A proline on a loop of the target sat in the middle of the binding site, within reach of two of the binder's helices. The target was mitochondrial Cx9C motif-containing protein 4 from Nectriaceae, and the binder was a 78-residue minibinder. All structures and outcomes here were computed rather than measured, and real binding may differ.

Target sequence: MASMKTPKDDAEAKPACLPRACAIQDCLTRNNYNDAKCQTAIKALYECCEVFYERNGDEGTTPCCPKPNLLRLKMQQLREGN

Starting binder: GSKKDERERRRIVARGRRKMLRAVEESPNADDNPRLAVAELISQLAKAKSAKEAETKFKAAAIFLRKLHGIDVDAVPD

Here is the predicted structure of the unmutated complex.
């Protein structure tokens, strides 16, 4: 059932994208807070946040996502760096 | 746990709550999302069942707030 845990599914969680935020917290704890080891989980959250804002508009809110301007910057940094 | 562990757990939770609230309140980046995130992270921190779990949750929360919301909890003095 891997396809049922897509960015689109998690964007409809309450609060939106919470499962992806929890995955980041889990990853940080397991890896001694070395966020470099958690970039896959962080990217997955950003992808969920893109779906969230696509569906809800830029004025939508969730504790799990950066605001759209910061999200855009973070996604650009990921595409350029790794 | 022991009574010593429970006292330390409560100390860590209280300190973490105070630092996160102060950080978001003093941040030029603060708006609805960081404020909601701090409220949720405080709630999760308070659910820690040991001092070790509380320290783990607070450390992860601090990184989360800095990376995702630009909120620097560690800059807040004790």
């Amino acid at each position: 059932m891997a396809s049922m845990k897509t960015p689109k599914d998690d964007a409809e969680a309450k609060p939106a994208c919470l499962p992806r935020a929890c995955a980041i917290q889990d990853c940080l704890t397991r890896n001694n807070y070395n966020d470099a080891k958690c970039q896959t989980a962080i990217k997955a959250l950003y992808e969920c946040c893109e779906v969230f804002y696509e569906r809800n508009g830029d004025e939508g809110t969730t504790p799990c996502c950066p605001k759209p301007n910061l999200l855009r910057l973070k996604m650009q940094q990921l595409r350029e760096g790794n | 746990g022991s009574k010593k562990d429970e006292r330390e757990r409560r100390r860590i939770v209280a300190r973490g709550r105070r630092k996160m609230l102060r950080a978001v309140e003093e941040s030029p980046n603060a708006d609805d999302n960081p404020r909601l995130a701090v409220a949720e992270l405080i709630s999760q921190l308070a659910k820690a069942k040991s001092a070790k779990e509380a320290e783990t949750k607070f450390k992860a929360a601090a990184i989360f707030l800095r990376k995702l919301h630009g909120i620097d909890v560690d800059a807040v003095p004790d």

That proline was target Pro63. At the start, Leu36 and Ala37 of binder helix 2 rested against it, and His69 of helix 3 hydrogen-bonded to its backbone. Much of the rest of helix 3 lay along the target's helices. Each mutant was made from the current lead, the best design up to that point, and mutations always refer to the binder.

Glutamine in place of Lys59 and lysine in place of Leu68, both on helix 3, were predicted to weaken the interface. Lys59 had leaned on target Tyr33, and Leu68 on target Leu45, Tyr46 and Pro66. The mutant could not be placed reliably. A charge in that nonpolar patch was a plausible cause, though the two mutations were not separated.

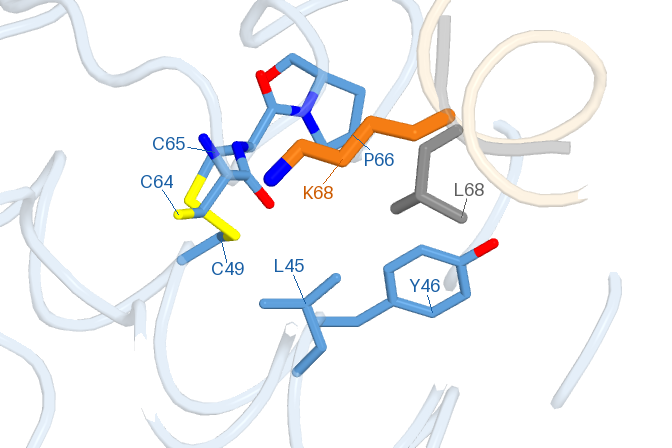
Lysine (orange) in place of Leu68 (gray), laid onto the earlier pose, with target residues including Leu45, Tyr46 and Pro66 in blue. These views use one predicted model apiece and draw its polar contacts as dashes; the text follows the consensus of the predictions, so the two can differ.

With isoleucine in place of Leu68, predicted binding improved greatly, and this mutant became the current lead. Ile68 met the same target Leu45, Tyr46 and Pro66, while binder Phe64 gained target Leu45 and binder Asp32 gained target Thr61. Branching closer to the backbone may have seated the helix better among these particular neighbours.

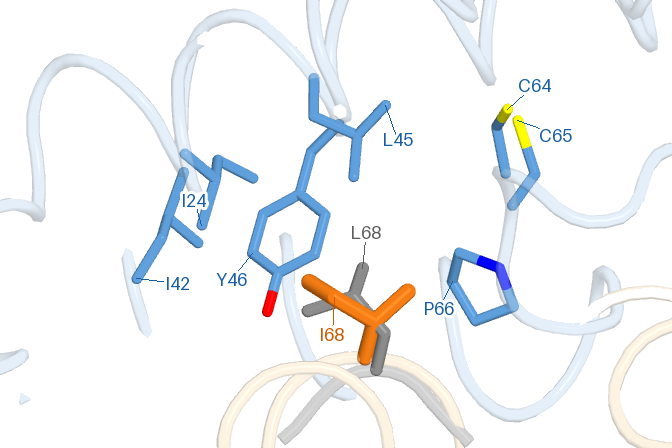
Isoleucine in place of Leu68, near target Leu45, Tyr46 and Pro66.

Arginine in place of Asn33, on helix 2, yielded a looser binder in the prediction. Asn33 had hydrogen-bonded to target Tyr53 and to the backbone of target Thr62 and Cys65. Arginine kept the Tyr53 bond but moved its backbone bonds to target Asp58 and Gly60, and binder Asp31 and Asp32 lost their contacts. The short amide probably fitted this loop better.

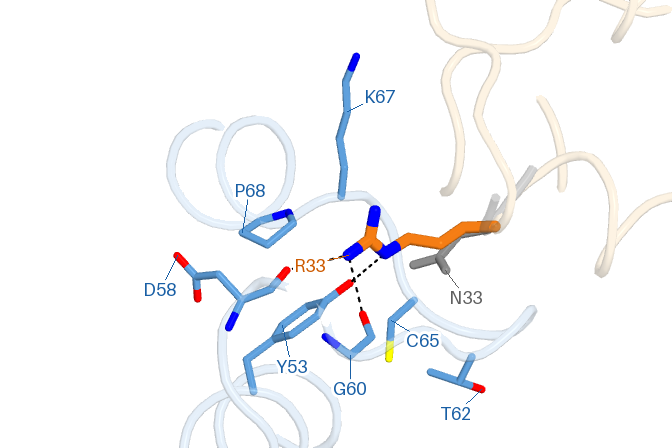
Arginine in place of Asn33, with target Tyr53, Asp58, Gly60, Thr62 and Cys65.

The mutant with glutamate in place of Asp32 and glutamine in place of Ala37 underperformed the current lead in predicted binding. On helix 2, position 32 let go of target Thr61, while Gln37 still met target Pro63. Binder Asn33 lost target Lys67, and binder Phe64 traded target Cys64 for Gln25. Added bulk at 37 may have shifted the binder, but either mutation could have contributed.

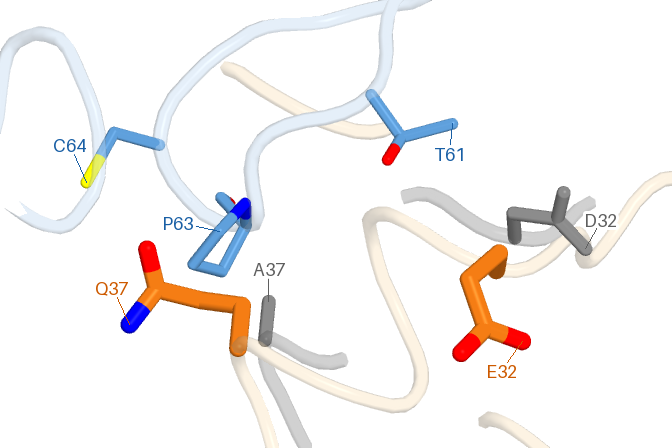
Glutamine in place of Ala37 and glutamate in place of Asp32, with target Thr61, Pro63 and Cys64.

Introducing glutamate in place of Asp32 and leucine in place of Glu40 raised the predicted affinity, and both were carried forward. Glu32 kept the contact with target Thr61. Farther along helix 2, Glu40 had lacked a lasting partner, whereas Leu40 reached target Pro63. A nonpolar side chain suits a proline ring, which could explain the gain, although neither mutation was tried alone.

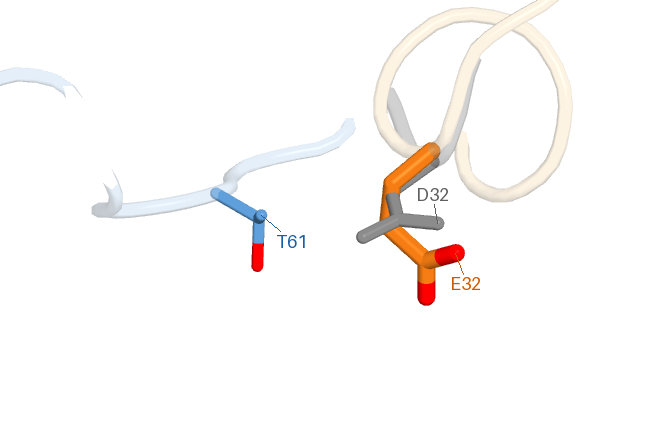
Glutamate in place of Asp32, beside target Thr61.

Glutamine in place of Phe64 and glutamate in place of Ile68 severely weakened the modelled interface. Phe64, on helix 3, had nestled among target Ala21, Ile24, Leu45 and Cys64, next to the patch covered by Ile68. No dependable complex emerged, probably because polar groups give up water at a cost that such a greasy surface cannot repay.

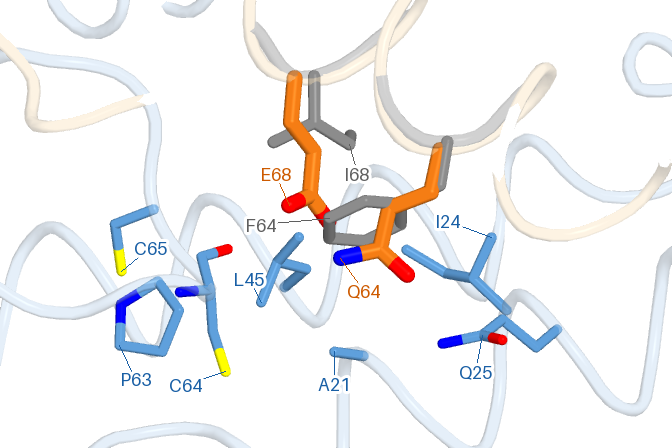
Glutamate in place of Ile68 and glutamine in place of Phe64, laid onto the earlier pose near target Ala21, Ile24, Leu45 and Cys64.

For lysine in place of Thr56, on helix 3, predicted binding held about level, and the current lead stayed. Thr56 had touched target Thr29 and hydrogen-bonded to target Tyr33, whereas lysine only grazed Tyr33. The threonine's contacts therefore seemed to be worth little.

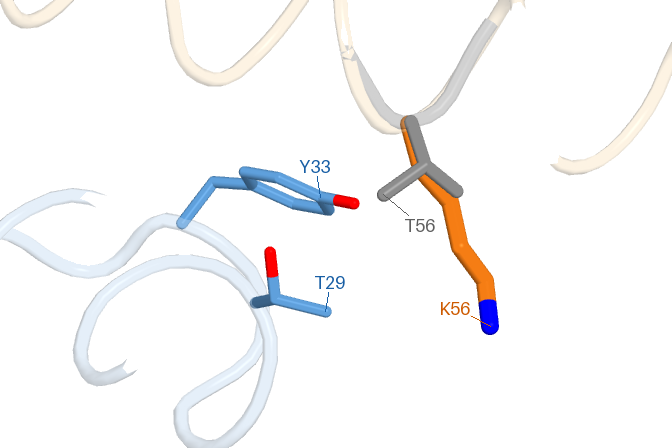
Lysine in place of Thr56, with target Thr29 and Tyr33.

Tyrosine in place of Glu32 gave a binder expected to hold the target more loosely. Both the acid and the aromatic ring lay against target Thr61, so the contacts did not explain the drop.

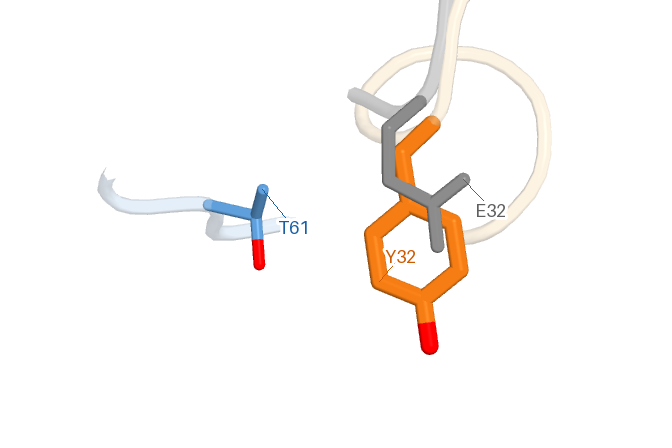
Tyrosine in place of Glu32, next to target Thr61.

The mutant with isoleucine in place of His69 fell below the current lead in computed binding. Isoleucine's side chain could not make the hydrogen bond to the backbone of target Pro63, and it only brushed that loop and target Leu70. Binder Ile68 exchanged target Pro66 for Ile42, and binder Asn33 stopped packing against target Thr62. A polar link had apparently been given up without close packing in return.

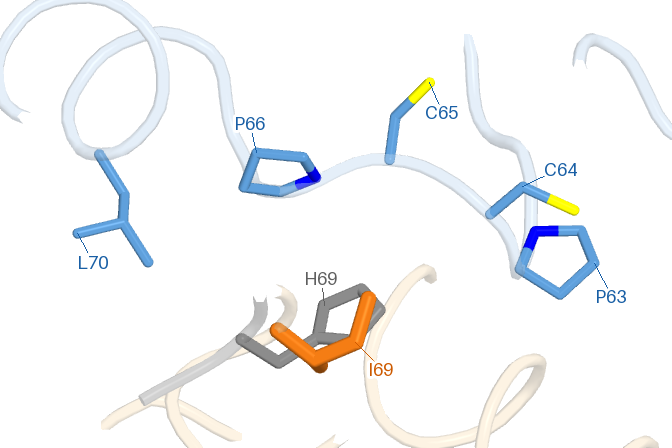
Isoleucine in place of His69, with target Pro63 through Pro66 and Leu70.

Putting glycine in place of Asn33 and leucine in place of Ile68 sharply lowered the predicted affinity, and the binder's position became uncertain. Glycine removed the amide that had bonded to target Tyr53, Thr62 and Cys65, and may also have loosened helix 2. Leucine undid the earlier change against target Leu45, Tyr46 and Pro66. Each mutation's share of the loss was unknown.

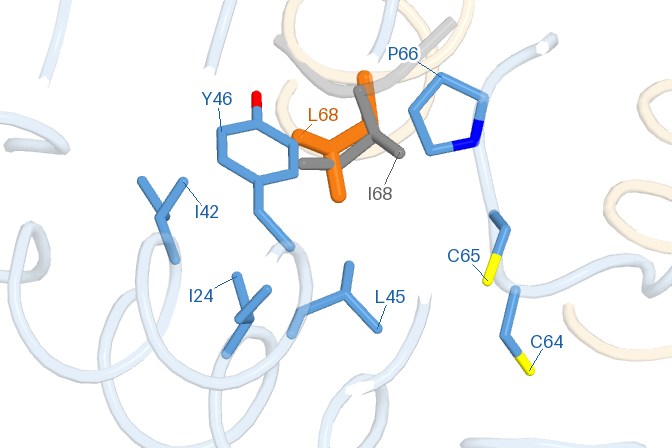
Leucine in place of Ile68, among target Leu45, Tyr46 and Pro66.

Isoleucine in place of Phe64 and aspartate in place of His69 were predicted to weaken the interface greatly, leaving no trustworthy bound arrangement. Isoleucine may have been too small to cover target Ala21, Ile24 and Leu45 as the ring had. Aspartate, normally unable to donate a hydrogen bond, was probably a poor substitute at the backbone of target Pro63.

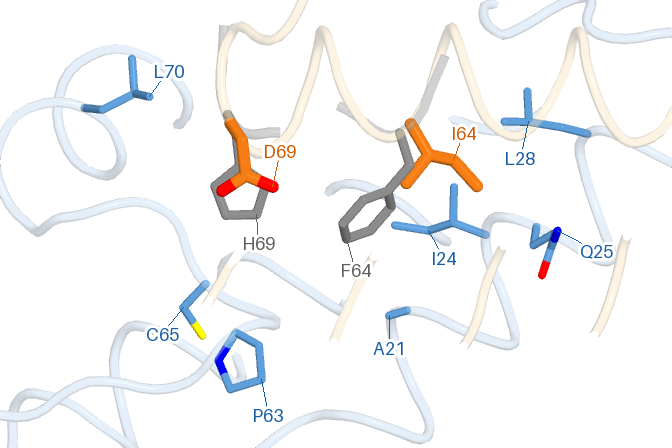
Isoleucine in place of Phe64 and aspartate in place of His69, with target Ala21, Ile24, Pro63 and Leu70.

With phenylalanine in place of Lys67 and tryptophan in place of Ile68, modelled binding became much worse. Binder Lys67, on helix 3, had formed a salt bridge with target Asp35 and a backbone hydrogen bond to target Lys74. The mutant found no reliable placement. The lost charge, crowding of target Leu45 and Tyr46 by tryptophan, or both could have been responsible.

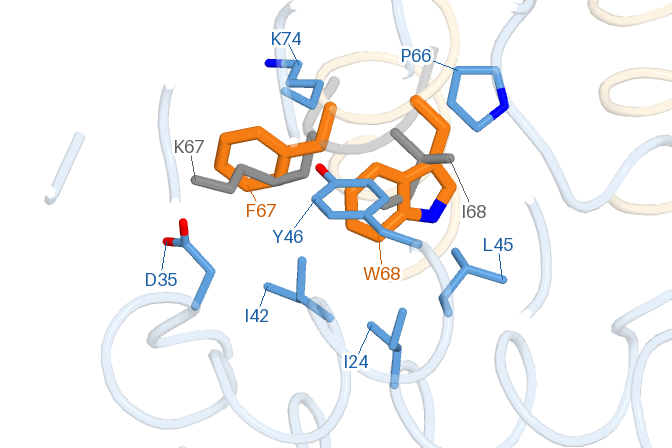
Tryptophan in place of Ile68 and phenylalanine in place of Lys67, with target Asp35, Leu45, Tyr46 and Lys74.

Tyrosine in place of Arg66 and arginine in place of His69 yielded a far looser binder in the prediction. Position 66, on helix 3, lost its salt bridge to target Asp35 and found no other steady partner. Arg69 kept the bond to target Pro63 and added contact with target Cys65, yet binder Asp31 and Glu32 lost their contacts, and Asn33 lost its bond to target Tyr53. Both the missing charge pair and the longer side chain at 69 were plausible causes.

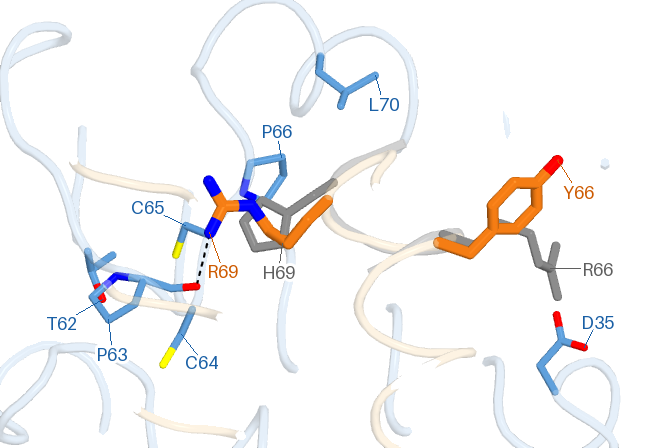
Arginine in place of His69 and tyrosine in place of Arg66, with target Asp35, Pro63 and Cys65.

The mutant with leucine in place of Ile68 and phenylalanine in place of His69 roughly matched the current lead in predicted binding and was not kept. Leu68 retained target Leu45 and Tyr46 but lost Pro66. Phe69 gave up the hydrogen bond and lay against target Cys65 and Pro66 instead. Since leucine had earlier fared much worse than isoleucine, the ring may have compensated by covering Pro66.

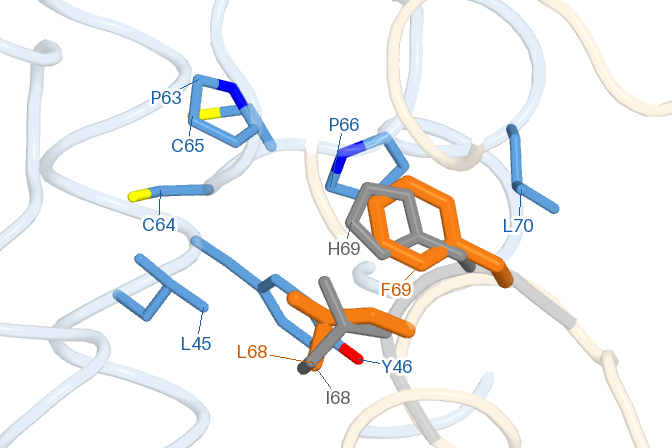
Leucine in place of Ile68 and phenylalanine in place of His69, with target Leu45, Tyr46, Cys65 and Pro66.

Introducing lysine in place of Thr56 and valine in place of Ile63 raised the expected affinity, and this mutant became the current lead. Lys56 only skimmed target Thr29 and Tyr33. Val63 kept target Leu28 and Asp35 but released Tyr33, which binder Ala60 picked up, and binder Lys67 gained target Ile42. Because lysine alone had made little difference, valine probably drove the gain, perhaps by letting helix 3 settle closer.

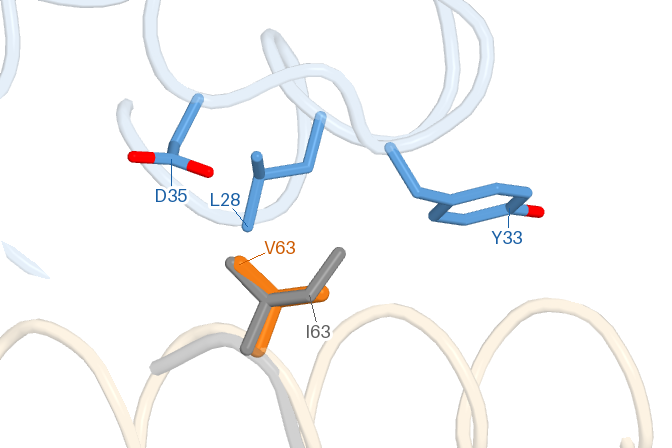
Valine in place of Ile63, with target Leu28, Tyr33 and Asp35.

Tyrosine in place of Asp31 and leucine in place of Lys56 greatly weakened the computed interface. Tyr31, in the loop before helix 2, still met target Lys67 but offered it no opposite charge. Leu56 gained packing and a backbone hydrogen bond with target Tyr33. Meanwhile binder Lys67 lost target Ile42 and Lys74, and binder Ile68 lost target Pro66, suggesting that the far end of helix 3 had been unseated.

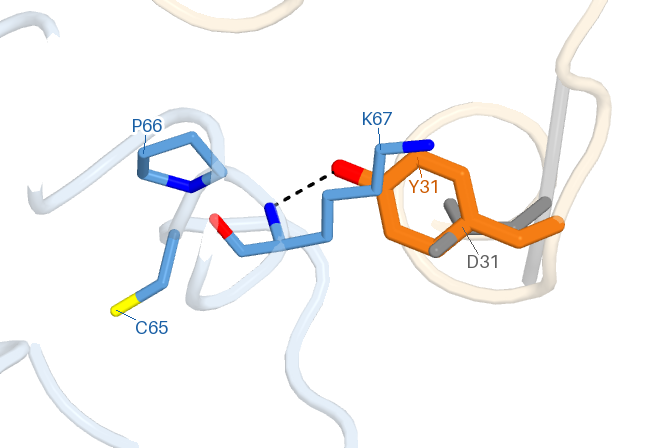
Tyrosine in place of Asp31, near target Cys65, Pro66 and Lys67.

With isoleucine in place of Ala37, predicted binding worsened greatly. Isoleucine still touched target Pro63, but binder Glu32, Leu36 and Leu40 lost target Thr61, Thr62 and Pro63, respectively. The larger side chain seemed to prop helix 2 away from the loop, consistent with the earlier mutant carrying glutamine here.

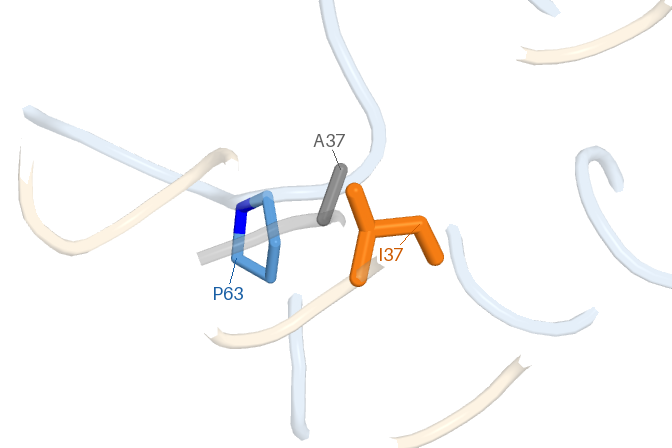
Isoleucine in place of Ala37, beside target Pro63.

The best design overall carried glutamate in place of Asp32, leucine in place of Glu40, lysine in place of Thr56, valine in place of Ile63 and isoleucine in place of Leu68. It was predicted to bind far better than the start, and its interface was modelled with confidence.

Final binder: GSKKDERERRRIVARGRRKMLRAVEESPNADENPRLAVALLISQLAKAKSAKEAEKKFKAAAVFLRKIHGIDVDAVPD

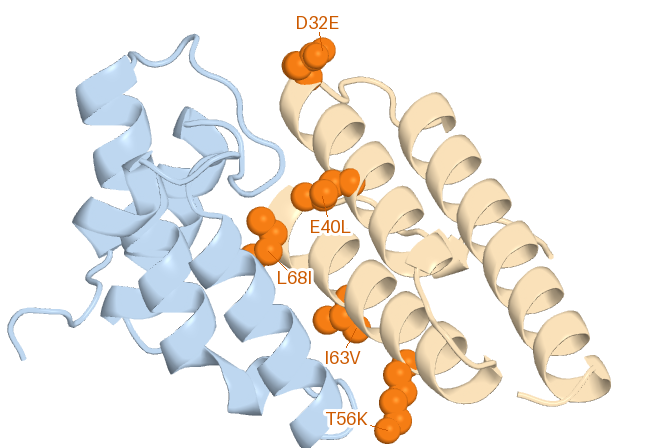
The whole final complex, with the target pale blue, the binder pale orange and the side chains that differ from the start as orange spheres.

On helix 3, the predictions favored a hydrophobic centre: phenylalanine at 64 against target Ala21, Ile24 and Leu45, isoleucine at 68 against target Leu45, Tyr46 and Pro66, and a compact valine at 63 against target Leu28. Binder Arg66 and Lys67 paired with target Asp35, though each was only changed alongside another mutation. Position 69 did well with histidine bonding to the target backbone, or with phenylalanine packing against the loop when leucine was at 68.

On helix 2, the predictions favored a close fit around target Pro63, with asparagine at 33 for hydrogen bonds, a small alanine at 37, and leucine at 40 together with glutamate at 32. They disfavored bulk at 37, tyrosine at 32, arginine at 33 and isoleucine at 69, as well as every combination that put a polar side chain at 64 or 68 or removed a positive charge facing target Asp35.